Engineer: The target is an HPr domain-containing protein from Lactobacillaceae, with this sequence: MKTIGFPLHEEITAIDEASALQRICQRHTSKATIRVRDIEINPREQVELATLGNYGGKFIRVVTDGPDEAQLATAIHQQLVKDKYCDY

The starting binder is a nanobody: QVQLVESGGGLVQPGGSLRLSCAASGFTFRNNYMTWVRQAPGKGPEWIATISYRGRTYYDDSTKGRFTISRDNAKNTLYLQMTSLKPEDTALYYCAKDGDGGAPFDFMDEKYRGPGTQVTVSS

The two are predicted to dock like this:
Amino acid sequence: MKTIGFPLHEEITAIDEASALQRICQRHTSKATIRVRDIEINPREQVELATLGNYGGKFIRVVTDGPDEAQLATAIHQQLVKDKYCDY
Amino acid sequence: QVQLVESGGGLVQPGGSLRLSCAASGFTFRNNYMTWVRQAPGKGPEWIATISYRGRTYYDDSTKGRFTISRDNAKNTLYLQMTSLKPEDTALYYCAKDGDGGAPFDFMDEKYRGPGTQVTVSS
């Protein structure tokens, strides 16, 4: 199990890249969960993933568990950086 | 090898203040994001604050306005100034660096965090 964390930008207004994160999760075997406060978001579910935009400025955790857990955590993080949801 | 050593914890009354320090060595401190995390008994680790290499700060909502993260790159030292302390702030406080190459903080990798300093807020 791998858990990484980083803060989101305060100015997240829309999740236009939800399909990119969903595709990344679909290409990996490991389970992924995004946690913010007491809320868990399944990045394989576009409706749940869309709610991430409500948490601008919050610290999130990406939890991955499975054979490719490290690769999945990195891929999710890199996509969020590419889409400017976080600074790093 | 990365070494991080926290200090400044102790027993304090509600409403009190503490300043935590984290001495860093074994890596280029000024090039890393630095993070404070706390863990209360029987609970998972809780992110407190992060500071970028350029000094931009990020805070969890529960401590925003009460806690201030800062860094002194000349002394390779990270700080957490805590004020208006509450019993729910009781925890073991760790400092942590980001992963190699700017990778995000990894809660499961003890190589990039210190042993922690205990803060106890009790009347």

Where does it sit?

Analyst: Its CDR3 loop pairs backbone to backbone with the target strand carrying Thr3, Ile4 and Gly5. The site also includes target Phe59, Arg61, Asp87, Tyr88 and a helix bearing Ala73, Thr74 and His77. Numbering is sequential along each chain, not by an antibody scheme. All structures and mutation effects here are computed predictions, not measurements.

Engineer: The first trial changes binder glycine 102 to alanine and aspartate 106 to arginine. Gly102 grazes target Tyr88, while Asp106 forms a salt bridge with target Lys2 and rests on Ile4. What happens?

Analyst: It ranks far lower than the start, with no reliable pose. Arginine may be repelled by target Lys2.

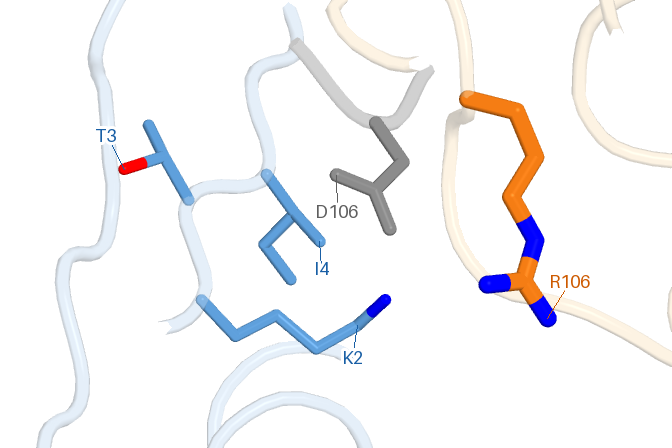
Aspartate 106 to arginine, with the old side chain gray, the new one orange, and target Lys2, Thr3 and Ile4 blue. Throughout, dashed lines are the polar contacts of just the one model drawn; the discussion ignores those that don't recur across predictions.

Engineer: What about aspartate 106 to threonine, with tyrosine 33 to leucine? That tyrosine lies against target Tyr88.

Analyst: The design ranks lower and cannot be placed confidently. Giving up both an aromatic contact and a salt bridge may be the cost.

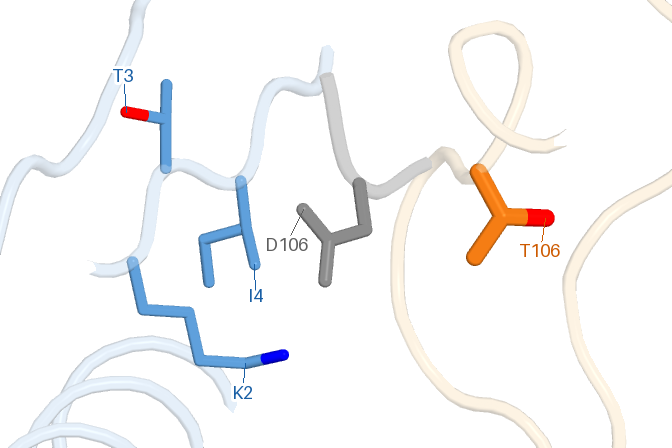
Aspartate 106 to threonine, beside target Lys2, Thr3 and Ile4.

Engineer: Next come proline 104 to arginine, phenylalanine 105 to tyrosine and aspartate 106 to glycine. Pro104 touches target Ile4, Phe6 and His77, and Phe105 pairs with target Gly5.

Analyst: This is a much poorer predicted binder, with an uncertain pose. A long, charged arginine may suit proline's largely nonpolar surroundings badly.

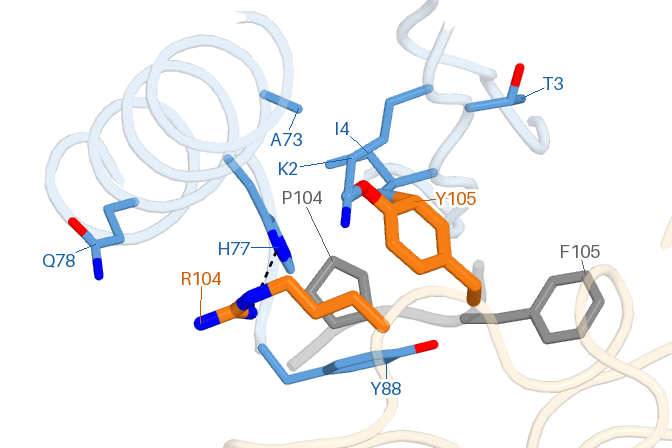
Proline 104 to arginine and phenylalanine 105 to tyrosine, with target Ile4, His77 and Tyr88.

Engineer: And proline 104 to serine, with aspartate 98 to tryptophan? Asp98 only brushes target Tyr88.

Analyst: It ranks far worse, and there is no trustworthy pose to explain why. The start remains the parent, the design each trial builds on.

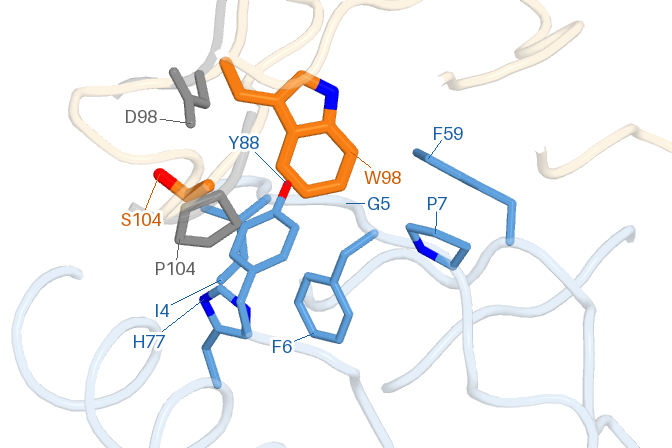
Proline 104 to serine and aspartate 98 to tryptophan, with target Ile4, Phe6 and Tyr88.

Engineer: How about proline 104 to glycine, with methionine 108 to glycine? Met108 lightly touches target Met1 and Thr3.

Analyst: That ranks far higher and becomes the parent. Both glycines make only faint contact, but binder Trp47 now meets target Pro7, and binder Tyr58 settles against target Asp87 and Tyr88. A more flexible loop may let the nanobody seat better, though neither mutation is isolated.

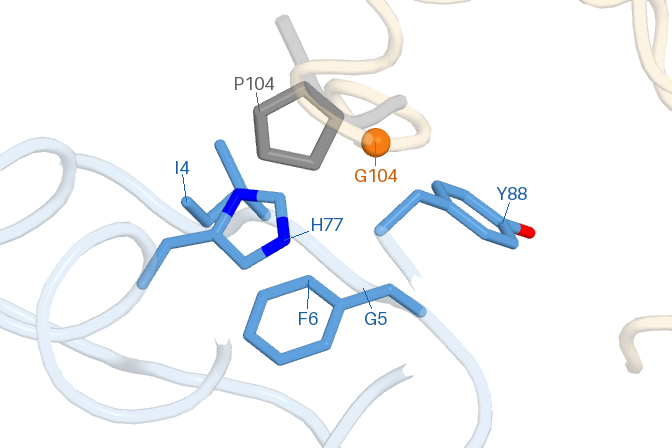
Proline 104 to glycine, near target Ile4, Phe6 and His77.

Engineer: Now take threonine 50 to tryptophan, glycine 102 to tryptophan and aspartate 106 to alanine. Thr50 and Gly102 skim target Tyr88, the latter also His77, and Asp106 retains its salt bridge.

Analyst: It is predicted to bind far worse than the parent and has no dependable pose. Two bulky rings may crowd the interface.

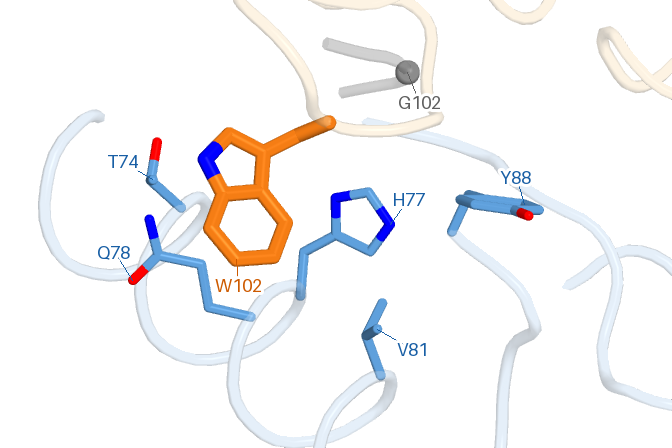
Glycine 102 to tryptophan, among target Thr74, His77 and Tyr88.

Engineer: What of tyrosine 33 to asparagine, alanine 103 to proline and aspartate 106 to tryptophan? Ala103's backbone hydrogen-bonds to target His77, and the others have their original contacts.

Analyst: This ranks higher, and all three carry forward. Trp106 trades the salt bridge for packing against target Ile4 and Ala73. Pro103 keeps the hydrogen bond and, like binder Asn33 and Ser52, touches target Tyr88. Binder Gly101 gains a backbone bond to target Thr74, although the recent gains at binder Trp47 and Tyr58 disappear. Nonpolar burial and a locally stiffer loop may both help.

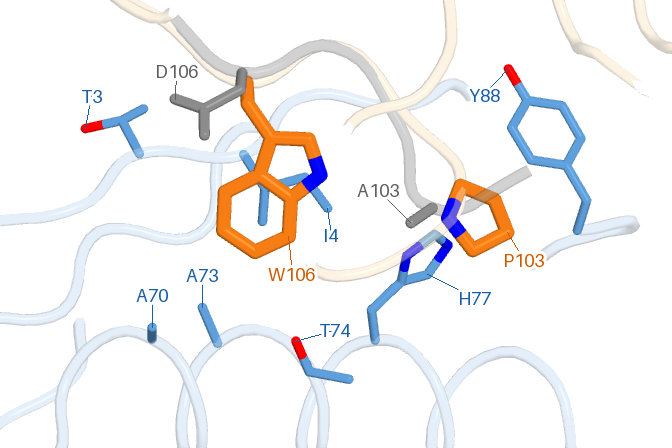
Aspartate 106 to tryptophan and alanine 103 to proline, with target Ile4, Ala73, His77 and Tyr88.

Engineer: Then tyrosine 59 to asparagine and phenylalanine 107 to aspartate? Binder Tyr59 grazes target Gly57. Phe107 pairs with target Thr3 and lies against Thr3, Ile4, Phe59 and Arg61.

Analyst: The pair ranks far lower. Asn59 makes no lasting contact, and Asp107 has just a salt bridge to target Lys2, probably a poor exchange for backbone pairing and broad packing.

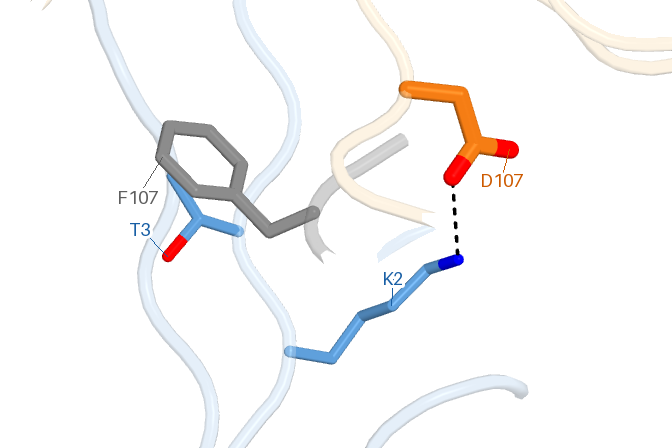
Phenylalanine 107 to aspartate near target Lys2 and Thr3, with the old binder laid onto the new pose.

Engineer: Suppose phenylalanine 107 to aspartate comes with phenylalanine 105 to isoleucine and glycine 108 to methionine. Phe105 contacts target Gly5 and Phe59, while Gly108 has no steady partner.

Analyst: Predicted binding is far worse. Positions 105 and 107 both lose their backbone bonds, and binder Trp106 leaves target Ile4 and Ala73 for Arg61. The strand pairing appears to come undone.

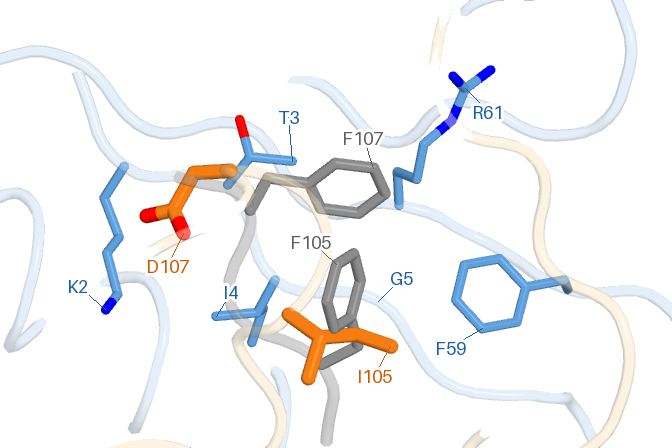
Phenylalanine 107 to aspartate and phenylalanine 105 to isoleucine, with target Thr3, Gly5 and Phe59.

Engineer: How do tyrosine 58 to histidine and phenylalanine 105 to tyrosine fare? Tyr58 rests on target Pro7 and hydrogen-bonds to Asp87.

Analyst: They rank far worse. His58 still touches target Pro7 but loses the hydrogen bond, perhaps for lack of reach. Tyr105 keeps its backbone pairing but leaves target Phe59. Either loss could matter.

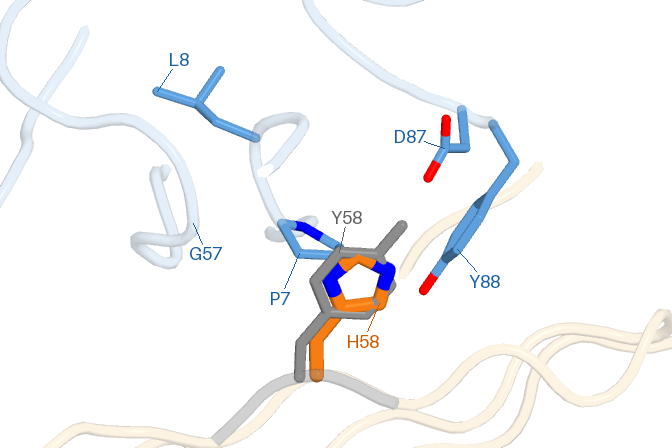
Tyrosine 58 to histidine, beside target Pro7 and Asp87.

Engineer: Another trial combines threonine 50 to valine, phenylalanine 105 to tyrosine and phenylalanine 107 to histidine. In this parent, Thr50 sits against target Tyr88.

Analyst: It is a far poorer predicted binder. The pose moves, and although Val50 contacts target Phe59 and Tyr88, Tyr105 and His107 merely skim the strand. Their lost pairing is the likely cause.

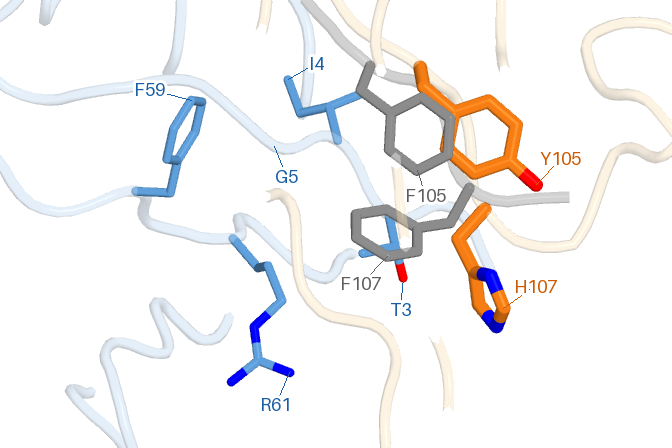
Phenylalanine 107 to histidine and phenylalanine 105 to tyrosine, with target Thr3, Gly5 and Phe59.

Engineer: What about serine 52 to threonine, phenylalanine 105 to tyrosine and phenylalanine 107 to glutamate? Ser52 touches target Tyr88, and both phenylalanines hold the strand.

Analyst: It ranks about the same, so the parent stays. Thr52 and Tyr105 preserve their predecessors' contacts. Glu107 keeps the backbone pairing and forms a salt bridge with target Arg61, which may offset the missing ring. So tyrosine can be tolerated at 105, and 107 need not be aromatic.

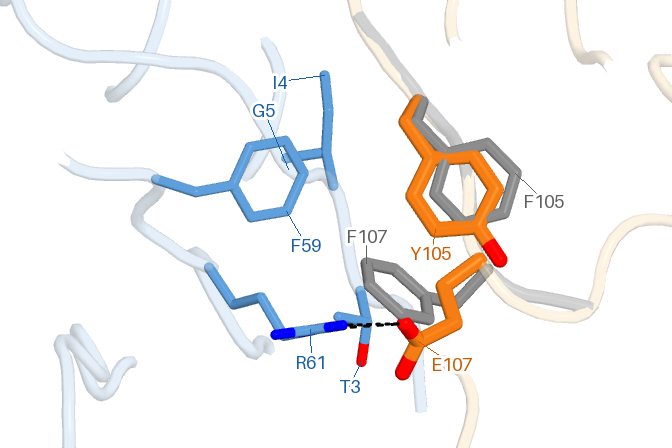
Phenylalanine 107 to glutamate and phenylalanine 105 to tyrosine, with target Thr3, Phe59 and Arg61.

Engineer: And serine 52 to leucine, glycine 101 to threonine and glycine 104 to tryptophan? Gly101 bonds to target Thr74, while Gly104 brushes target Ile4, Gly5 and Tyr88.

Analyst: That ranks far lower. Trp104 packs against target Ile4, Phe6, Thr74 and His77, but Thr101 loses the backbone bond, and binder Asn33 and Thr50 come off target Tyr88. Added bulk may gain local contact at the expense of the wider fit.

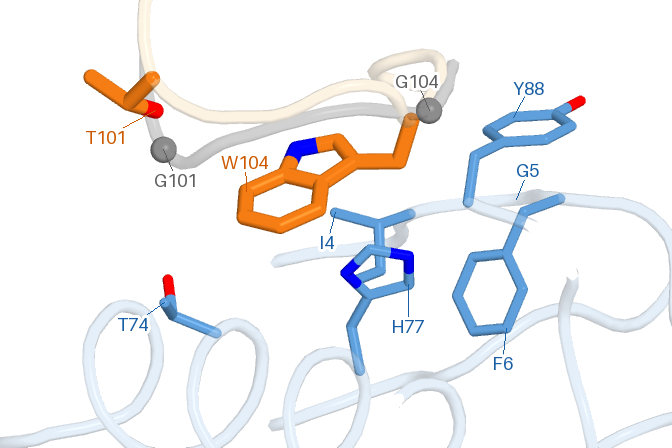
Glycine 104 to tryptophan and glycine 101 to threonine, with target Ile4, Thr74 and His77.

Engineer: Next are asparagine 33 to histidine, glycine 104 to isoleucine and phenylalanine 107 to glutamate. Asn33 lies against target Tyr88.

Analyst: The result ranks far worse. His33 keeps that contact, but the pose shifts. Ile104 pairs with target Gly5, Glu107 hardly reaches target Thr3, and the backbone bonds to the helix vanish. Since glutamate is tolerated in another combination, its companions here are the likelier cause.

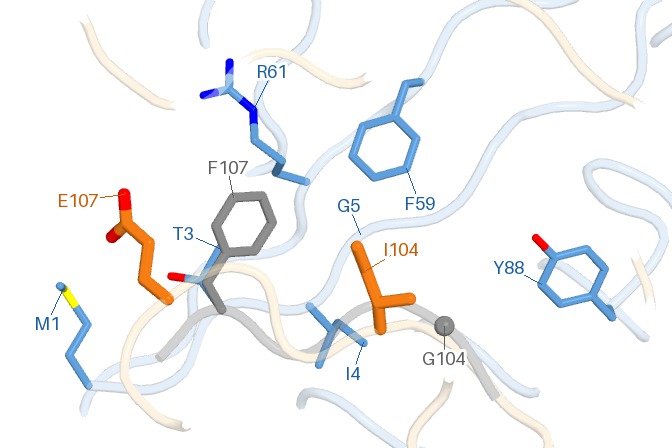
Phenylalanine 107 to glutamate and glycine 104 to isoleucine, with target Thr3, Gly5 and Arg61.

Engineer: What follows from threonine 50 to serine, glycine 101 to glutamate and glycine 104 to alanine? The old residues meet target Tyr88, Thr74 and, faintly, Ile4, respectively.

Analyst: It is predicted to bind worse. Ala104 nestles against target Ile4 and His77, but Ser50 only grazes target Tyr88, and binder positions 101 and 103 lose their bonds to the helix. The glycines may permit a loop shape that side chains disturb.

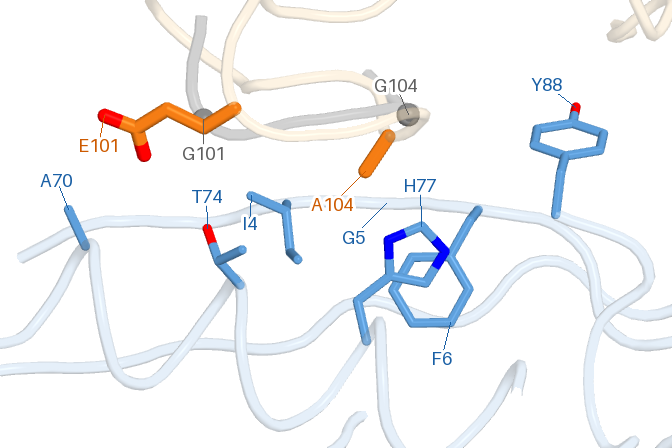
Glycine 104 to alanine and glycine 101 to glutamate, with target Ile4, Thr74 and His77.

Engineer: And asparagine 33 to histidine with tryptophan 106 to aspartate? Trp106 covers target Ile4 and Ala73.

Analyst: This ranks far lower. Asp106 regains the salt bridge to target Lys2, and His33 touches target Tyr88, but binder Thr50 and Ser52 lose that ring, and Gly101 loses its helix bond. This suggests tryptophan is useful, though histidine may share the blame.

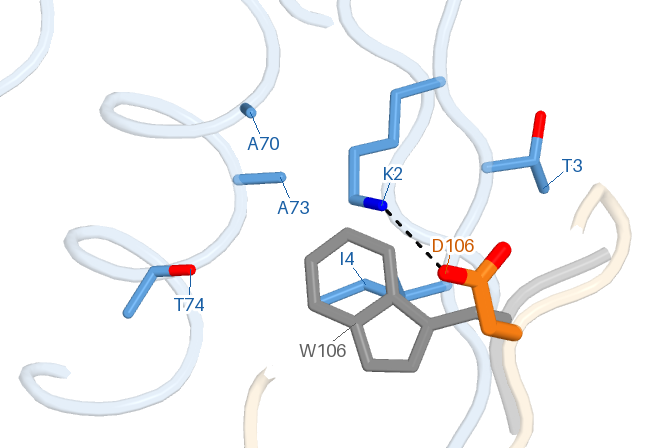
Tryptophan 106 to aspartate, beside target Lys2, Ile4 and Ala73.

Engineer: Which design ranks best overall?

Analyst: The one from the seventh trial, which ranks far higher than the start. It carries tyrosine 33 to asparagine, alanine 103 to proline, proline 104 to glycine, aspartate 106 to tryptophan and methionine 108 to glycine. Its interface is confidently predicted, and its sequence is: QVQLVESGGGLVQPGGSLRLSCAASGFTFRNNNMTWVRQAPGKGPEWIATISYRGRTYYDDSTKGRFTISRDNAKNTLYLQMTSLKPEDTALYYCAKDGDGGPGFWFGDEKYRGPGTQVTVSS

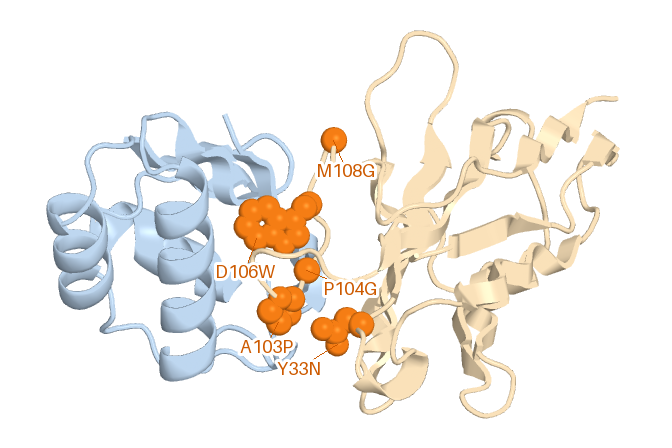
The final complex, target pale blue and binder pale orange, with side chains that differ from the start as orange spheres.

Engineer: What does this target want from a binder?

Analyst: The predictions favor backbone pairing from binder positions 105 and 107 to target Gly5 and Thr3. Phenylalanine suits both, covering target Phe59, though tyrosine at 105 with glutamate at 107 can serve when the pairing survives. They also favor tryptophan at 106 over target Ile4 and Ala73, and a loop with Gly101, Pro103, Gly104 and Gly108 that hydrogen-bonds to the target helix.

Outside CDR3, the favored design has small polar residues at 33, 50 and 52 around target Tyr88. Binder Arg56 and Tyr58 engage target Asp87, binder Trp47 covers target Phe59, and binder Asp61 forms salt bridges with target Arg37 and Lys58.

The predictions argue against aspartate at 107, bulk at 101, 102 or 104, and trading backbone bonds for local packing. Because every trial combines mutations, each single-position preference remains an inference.